# Recognition of a Photorhabdus spore coat protein U domain by a minibinder

The target is a spore coat protein U domain-containing protein from Photorhabdus, possibly just one domain of it.

Target sequence: MKGLRIWLMLPVLLLSGFNASAAYEECSLSDISIKSFKVNVVKYKWGDIDLKGAGTLLNKCNTPVGVQLKLSAYDSAGNAVLVDDFWPASINNIPPGEYDFSILSGTDGNEDMKTFKLIPISVKKWGS

Starting binder: DEELVRRILEYFEESGFDKNANEEYERFLKEYLERFKDPEARRRFKRAMRAAYKEFIRRRAEQ

This is the structural model for those sequences.
Amino acid sequence: MKGLRIWLMLPVLLLSGFNASAAYEECSLSDISIKSFKVNVVKYKWGDIDLKGAGTLLNKCNTPVGVQLKLSAYDSAGNAVLVDDFWPASINNIPPGEYDFSILSGTDGNEDMKTFKLIPISVKKWGS
Amino acid sequence: DEELVRRILEYFEESGFDKNANEEYERFLKEYLERFKDPEARRRFKRAMRAAYKEFIRRRAEQ
């Protein structure tokens, strides 16, 4: 007699899609905000010019996530003279709540930089 | 300077910068910049270090 395989009926699962009202658990770019930041142009005696800075962001998501920030610098005429990006927690997830960070070291500056803008541009959950 | 960037990137990938990666980058950058007396060499190394570190992070984001 040939064996008959008994298939356990897999629960027919997921025919009910998530409704849109459950989306509040998803982390999106709009759930990240910059509470404050400051950037200084630092000129060394040997002529090198760096940006040094720090800030605080708020993760309103209910889960830890990685965040990428864009730093823009403008001259007195309002022209963009730097557009750069970095991950303030590198390859690590930022817990819900406030997070203090430094801008990435080695960012080139120049004396024309007068104003700065810092905004979130990506949200990614890093693996563990 | 593609060759310098590539060599530094290989170091990051071999070192296993996974936890405290920003702290390790900061320490590595500081230690090596202090060794350069020539301003142009210092700027070249600084830019290469930063480019390699950003590429290291970018590659980890793709995994």
């Amino acid at each position: 007699m040939k064996g008959l395989r008994i298939w356990l009926m897999l629960p027919v699962l997921l025919l009910s899609g998530f409704n849109a009202s459950a989306a509040y658990e998803e982390c999106s770019l709009s759930d990240i905000s910059i509470k404050s930041f400051k950037v200084n142009v630092v000129k060394y005696k040997w002529g090198d010019i760096d940006l040094k800075g720090a800030g605080t962001l708020l993760n309103k998501c209910n889960t830890p996530v990685g965040v990428q920030l864009k730093l823009s610098a403008y001259d007195s005429a309002g022209n963009a003279v730097l557009v750069d990006d970095f991950w303030p927690a590198s390859i690590n997830n930022i817990p819900p709540g406030e997070y203090d960070f430094s801008i990435l070291s080695g960012t080139d500056g120049n004396e024309d930089m007068k104003t700065f803008k810092l905004i979130p541009i990506s949200v990614k959950k890093w693996g563990s | 300077d593609e060759e310098l960037v590539r060599r530094i990137l290989e170091y990051f990938e071999e070192s296993g910068f996974d936890k405290n990666a920003n702290e390790e980058y900061e320490r590595f950058l500081k230690e090596y910049l202090e060794r350069f007396k020539d301003p142009e060499a210092r700027r070249r190394f600084k830019r290469a270090m930063r480019a390699a570190y950003k590429e290291f992070i970018r590659r980890r984001a793709e995994q």

All structures here are computed, and every verdict on binding comes from a predicted score for the interface, not from a measurement.

## 1. p.Phe12Ile

Binder Phe12, in helix 1, makes no lasting contact with the target.

Predicted binding is improved, and the edit is kept. Ile12 also stays clear of the target, although binder Phe56 now meets target Ile91. The effect is presumably indirect, perhaps through the way the helices settle together.

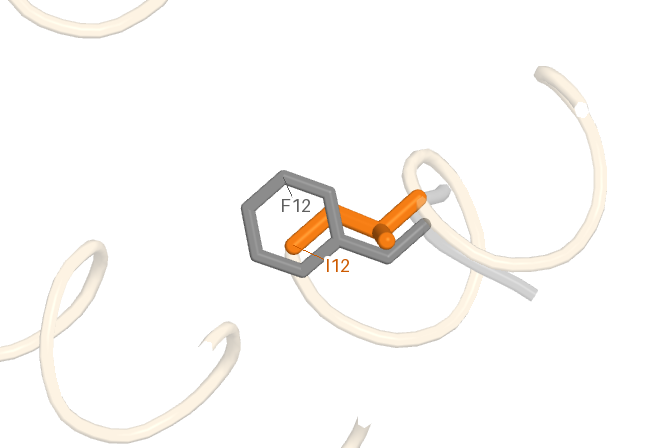
Close-up of p.Phe12Ile, with the old side chain gray and the new one orange; target residues, blue in close-ups, are too distant to appear. Here and below, any dashes link polar atoms that lie close in one sampled model; the text follows the consensus of the predictions, so the two can differ.

## 2. p.Ala61Met

Near the end of binder helix 3, Ala61 rests against target Lys124 and Trp126, and its backbone hydrogen-bonds to Lys124.

Predicted binding is essentially unchanged, so alanine stays. Met61 reaches target Trp87 as well, but the hydrogen bond disappears. There seems to be room for a longer side chain, with no net reward.

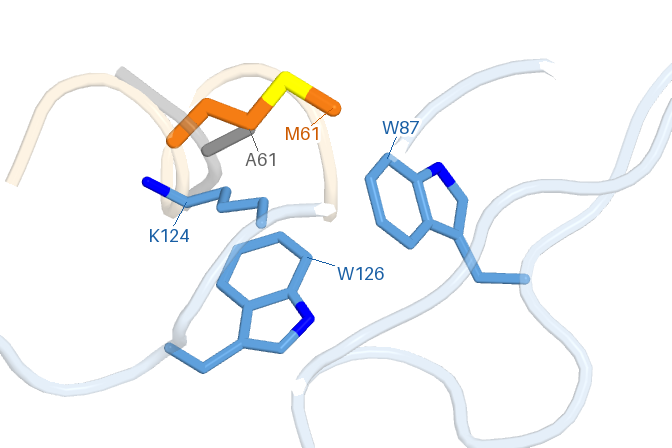
The p.Ala61Met edit beside target Trp87, Lys124 and Trp126.

## 3. p.Lys46Tyr

Binder Lys46, in helix 3, forms salt bridges with target Asp48, Asp50 and Asp108 and lies against Gly106.

The variant is far inferior by the score. Tyr46 only grazes target Asp50, Ser105 and Gly106. A neutral ring cannot balance clustered carboxylates as a flexible cation can, which probably explains the loss.

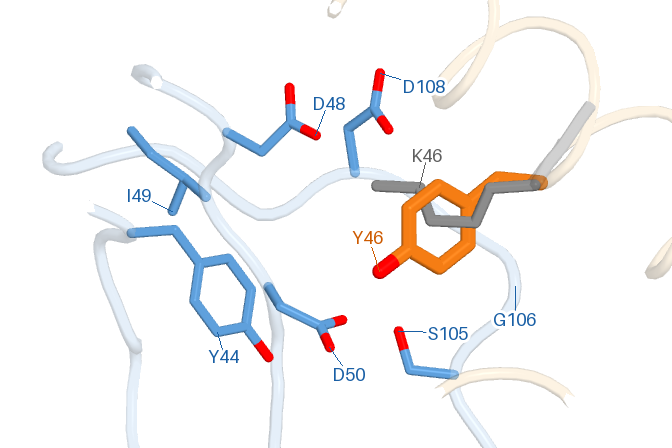
The p.Lys46Tyr edit among target residues including Asp48, Asp50 and Asp108.

## 4. p.Ile57Leu/p.Arg60Gly

In binder helix 3, Ile57 nestles against target Trp87, Ile91 and Trp126, while Arg60 leans on Ile91.

A large predicted loss follows. Leu57 touches target Trp87 and Ser90, Gly60 hardly reaches the target, and neither holds Ile91. Poorer coverage of this nonpolar patch and a helix loosened by glycine may both contribute.

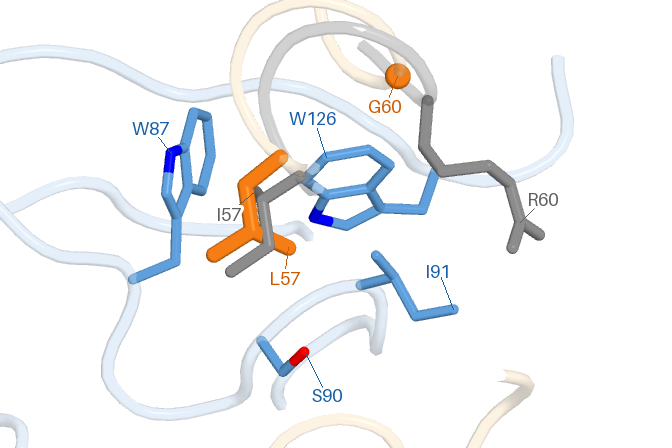
The p.Ile57Leu/p.Arg60Gly edits with target Trp87, Ser90, Ile91 and Trp126.

## 5. p.Phe56Trp

Binder Phe56, in helix 3, lies against Ile91 in a target loop.

This variant is superior by the score and becomes the best design so far. Trp56 keeps the same partner, and its broader ring may cover that nonpolar side chain more fully. Binder Asn22 and Glu26 also gain backbone partners at target Trp87 and Ser105, respectively, though some other contacts lapse.

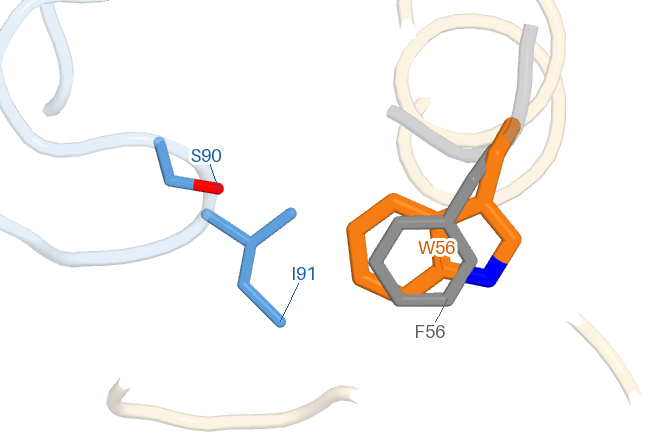
The p.Phe56Trp edit next to target Ser90 and Ile91.

## 6. p.Asp18Val

Asp18, in a binder loop, only brushes target Ile91.

Predicted binding is reduced, and the edit is dropped. Val18 makes firmer contact with Ile91, but binder Asn22 and Tyr25 lose packing against target Leu104 and Ser105. Valine may reshape the loop enough to disturb the following helix.

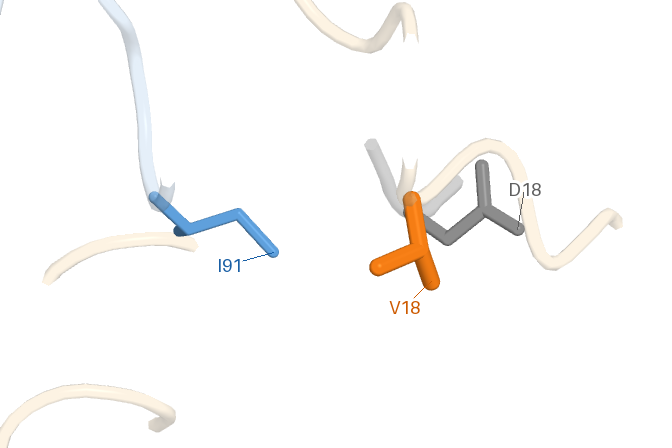
The p.Asp18Val edit near target Ile91.

## 7. p.Arg42Asp

Binder Arg42, early in helix 3, lies along target Trp46 and pairs with the charge of Asp48.

The result is a large predicted loss. Asp42 still touches Trp46 and even hydrogen-bonds to it, but now puts a negative charge beside Asp48. Trading attraction for repulsion is the likely cause, and a new salt bridge from binder Arg43 to Asp48 does not make up for it.

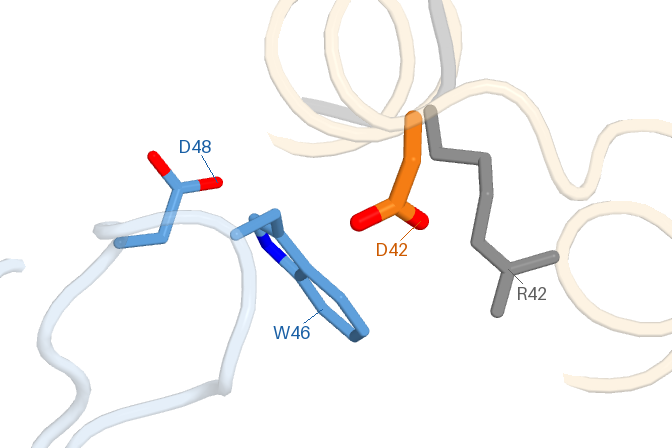
The p.Arg42Asp edit with target Trp46 and Asp48, the old binder overlaid on the new pose.

## 8. p.Leu29Val/p.Trp56Phe

Leu29, in binder helix 2, touches target Ser105, and binder Trp56 covers target Ile91.

Predicted binding is sharply reduced. The shorter Val29 no longer reaches the target, while Phe56 still meets Ile91. Undoing the favorable edit of variant 5 probably costs something, so valine's share is uncertain.

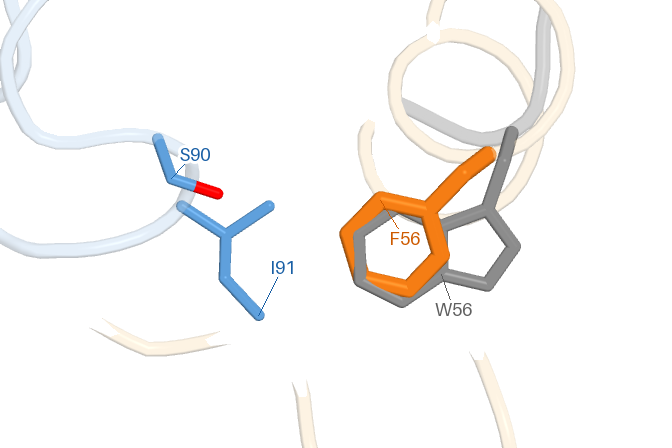
The p.Trp56Phe edit beside target Ser90 and Ile91.

## 9. p.Tyr25Phe/p.Lys46Asn

Tyr25, in binder helix 2, contacts target Leu104 and Ser105 and hydrogen-bonds to the Ser105 backbone. Binder Lys46 currently engages the target's Asp108, Gly106 and Ile49 backbone.

By the score, this pair is far inferior. Phe25, lacking the hydroxyl, keeps only Leu104, and Asn46 offers just a neutral hydrogen bond to Asp108. Binder Glu26 also loses its hydrogen bonds to Ser105. Either edit could be responsible, though removing the charge at 46 echoes variant 3.

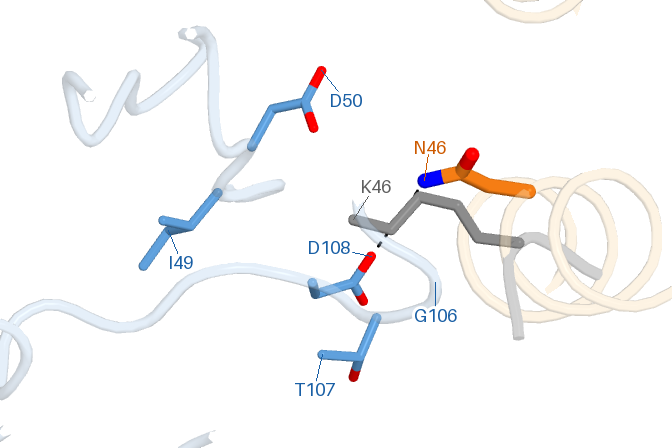
The p.Lys46Asn edit with target Ile49, Asp50, Gly106, Thr107 and Asp108.

## 10. p.Ile57Gly

In the best design so far, binder Ile57 sits against target Trp87 and Trp126.

Predicted binding is greatly reduced. Gly57 retains only a faint contact with Trp126. This single edit suggests that the two rings need a nonpolar partner, although glycine may also weaken the helix.

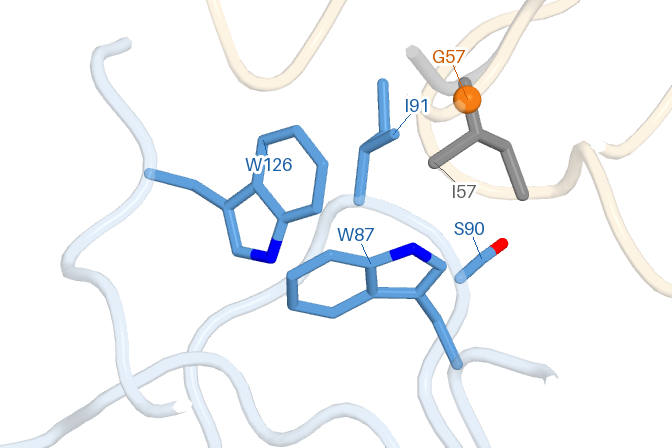
The p.Ile57Gly edit facing target Trp87, Ser90, Ile91 and Trp126.

## 11. p.Tyr25Trp/p.Ala61Ser

Binder Tyr25 engages target Leu104 and Ser105, while binder Ala61 meets target Lys124 and Trp126.

Together the edits bring a large predicted loss. Trp25 keeps Leu104 but loses Ser105, and the more polar Ser61 scarcely meets either former partner. Binder Arg50 also loses hydrogen bonds to the backbone of target Leu104 and Ser105. The fit may suffer at both sites, whose effects cannot be separated.

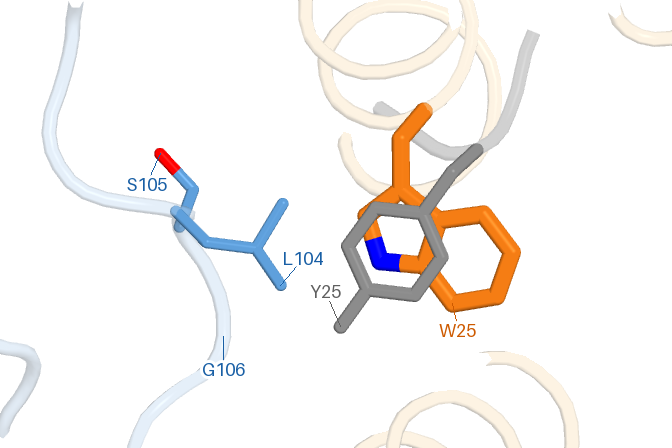
The p.Tyr25Trp edit beside target Leu104, Ser105 and Gly106.

## 12. p.Glu26Tyr/p.Ile57Val

Glu26, in binder helix 2, hydrogen-bonds to both the side chain and backbone of target Ser105. Binder Ile57 contacts target Trp87 and Trp126.

The variant falls far below the best design so far by the score. Tyr26 only skims target Leu104 and Ser105, and binder Tyr25 and Leu29 also let go of Ser105. Val57 keeps both tryptophans, which points toward position 26, but a cost from the smaller valine remains possible.

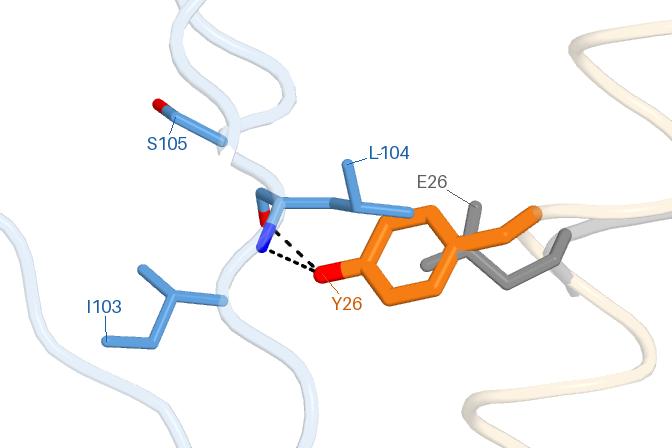
The p.Glu26Tyr edit near target Ile103, Leu104 and Ser105.

## 13. p.Arg42Ile/p.Lys54Arg

Binder Arg42 contacts target Trp46 and Asp48. Farther along helix 3, binder Lys54 forms salt bridges with target Asp84 and Asp85.

Predicted binding is much reduced. Ile42 keeps Trp46 but cannot pair with Asp48, while Arg54 preserves both of its salt bridges. Losing the cation at 42 would fit variant 7. However, binder Arg50 also loses contacts, and the bulkier Arg54 could be disturbing it.

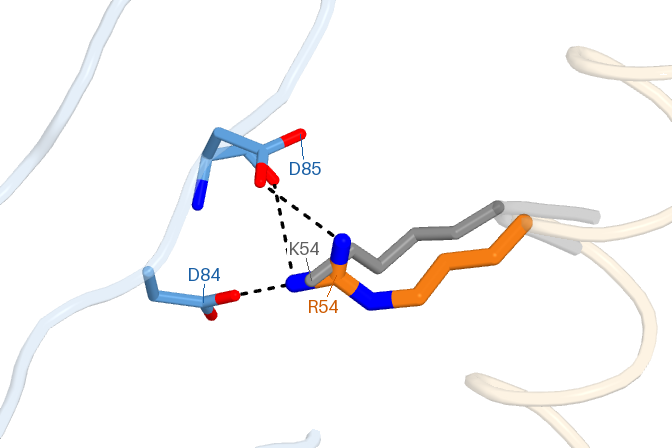
The p.Lys54Arg edit with target Asp84 and Asp85.

## 14. p.Tyr25Arg/p.Lys37Gly

Binder Tyr25 lies across target Leu104 and Ser105, whereas Lys37, in a binder loop, has no persistent target partner.

The predicted loss is large. Arg25 only grazes Leu104, Gly37 stays away from the target, and binder Glu26 loses its hydrogen bonds to target Ser105. Arginine probably cannot supply the fit of the ring and its hydroxyl, though a looser loop may contribute.

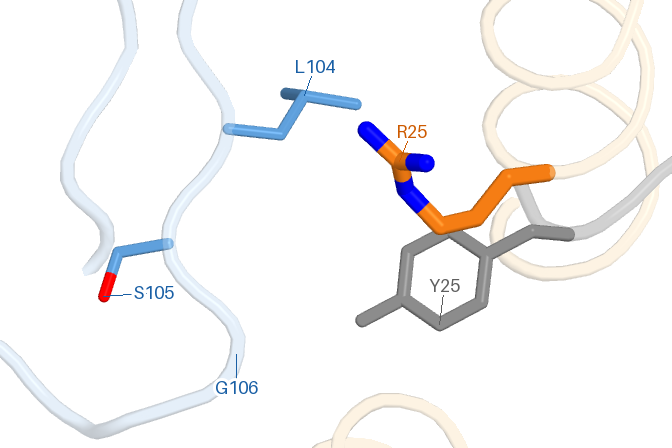
The p.Tyr25Arg edit beside target Leu104, Ser105 and Gly106.

## 15. p.Tyr32Gln/p.Pro39Gly

Tyr32, in binder helix 2, has no regular contact with the target. Binder Pro39, at the start of helix 3, lightly touches target Trp46 and Asp48.

The pair gives a predicted gain, and both edits are kept. Gln32 remains off the interface, while Gly39 forms a hydrogen bond with Trp46, backbone to backbone. Removing the proline ring frees an amide NH and may allow a closer approach, but an indirect benefit from Gln32 cannot be excluded.

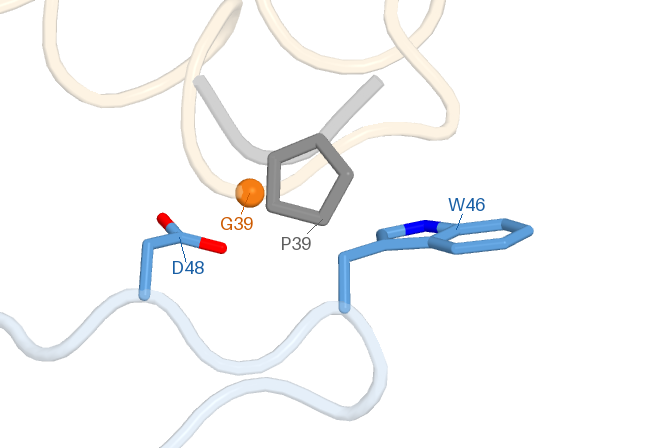
The p.Pro39Gly edit with target Trp46 and Asp48.

## 16. p.Asp38Phe/p.Ala61Glu

Asp38, in the binder loop before helix 3, makes marginal contact with target Trp46. Binder Ala61 rests on target Lys124 and Trp126.

This variant is inferior by the score. Phe38 settles against Trp46, but binder Lys37 and Gly39 lose their contacts with it. Glu61 keeps both partners without forming a salt bridge to Lys124. The new ring may displace the backbone hydrogen bond from Gly39, though neither edit is tested alone.

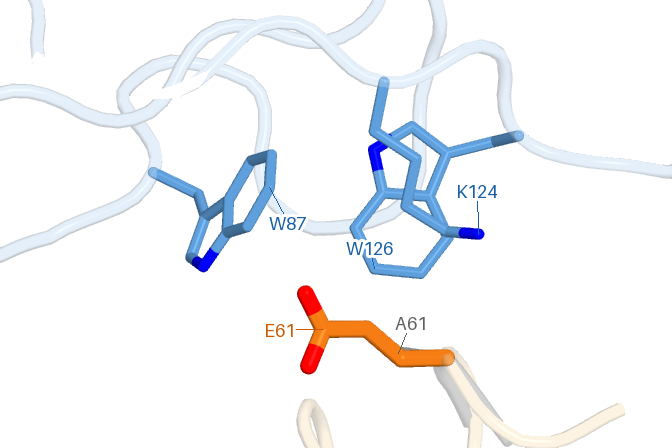
The p.Ala61Glu edit near target Trp87, Lys124 and Trp126.

## What the target asks of a binder

The best design overall is variant 15, which carries p.Phe12Ile/p.Tyr32Gln/p.Pro39Gly/p.Phe56Trp. It is far superior to the starting binder by the score, and its interface is predicted with confidence.

Final binder: DEELVRRILEYIEESGFDKNANEEYERFLKEQLERFKDGEARRRFKRAMRAAYKEWIRRRAEQ

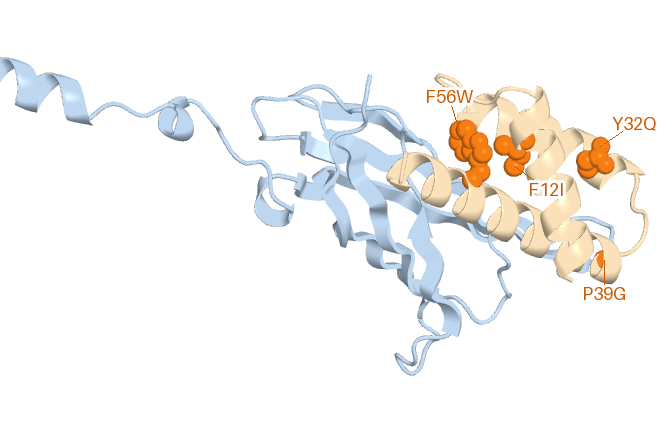
The final complex, with the target pale blue, the binder pale orange and the side chains that differ from the start as orange spheres.

The predictions favor positive charges along binder helix 3. Arg42 and Lys46 face the target's acidic patch around Asp48, while Arg50 pairs with target Asp84, and Lys54 with Asp84 and Asp85. Every variant that removes the charge at 42 or 46 brings a large predicted loss.

The target's nonpolar patch is best met by binder Ile57 against Trp87 and Trp126, and by binder Trp56 against Ile91, with Arg60 alongside. Alanine suffices at binder position 61.

The target loop at Leu104 and Ser105 appears to favor binder Tyr25 with its hydroxyl, the hydrogen-bonding Glu26 and the reach of Leu29, although these are changed only in paired edits. Binder Asn22 and Tyr53 add hydrogen bonds along the target loop from Trp87 to Ser90, but neither is varied.

Near target Trp46, the predictions favor binder Gly39, introduced together with Gln32, and away from the interface they prefer Ile12. They argue against an acid at binder position 42, glycine at 57, and nonpolar loop edits that win one contact while neighboring ones are lost.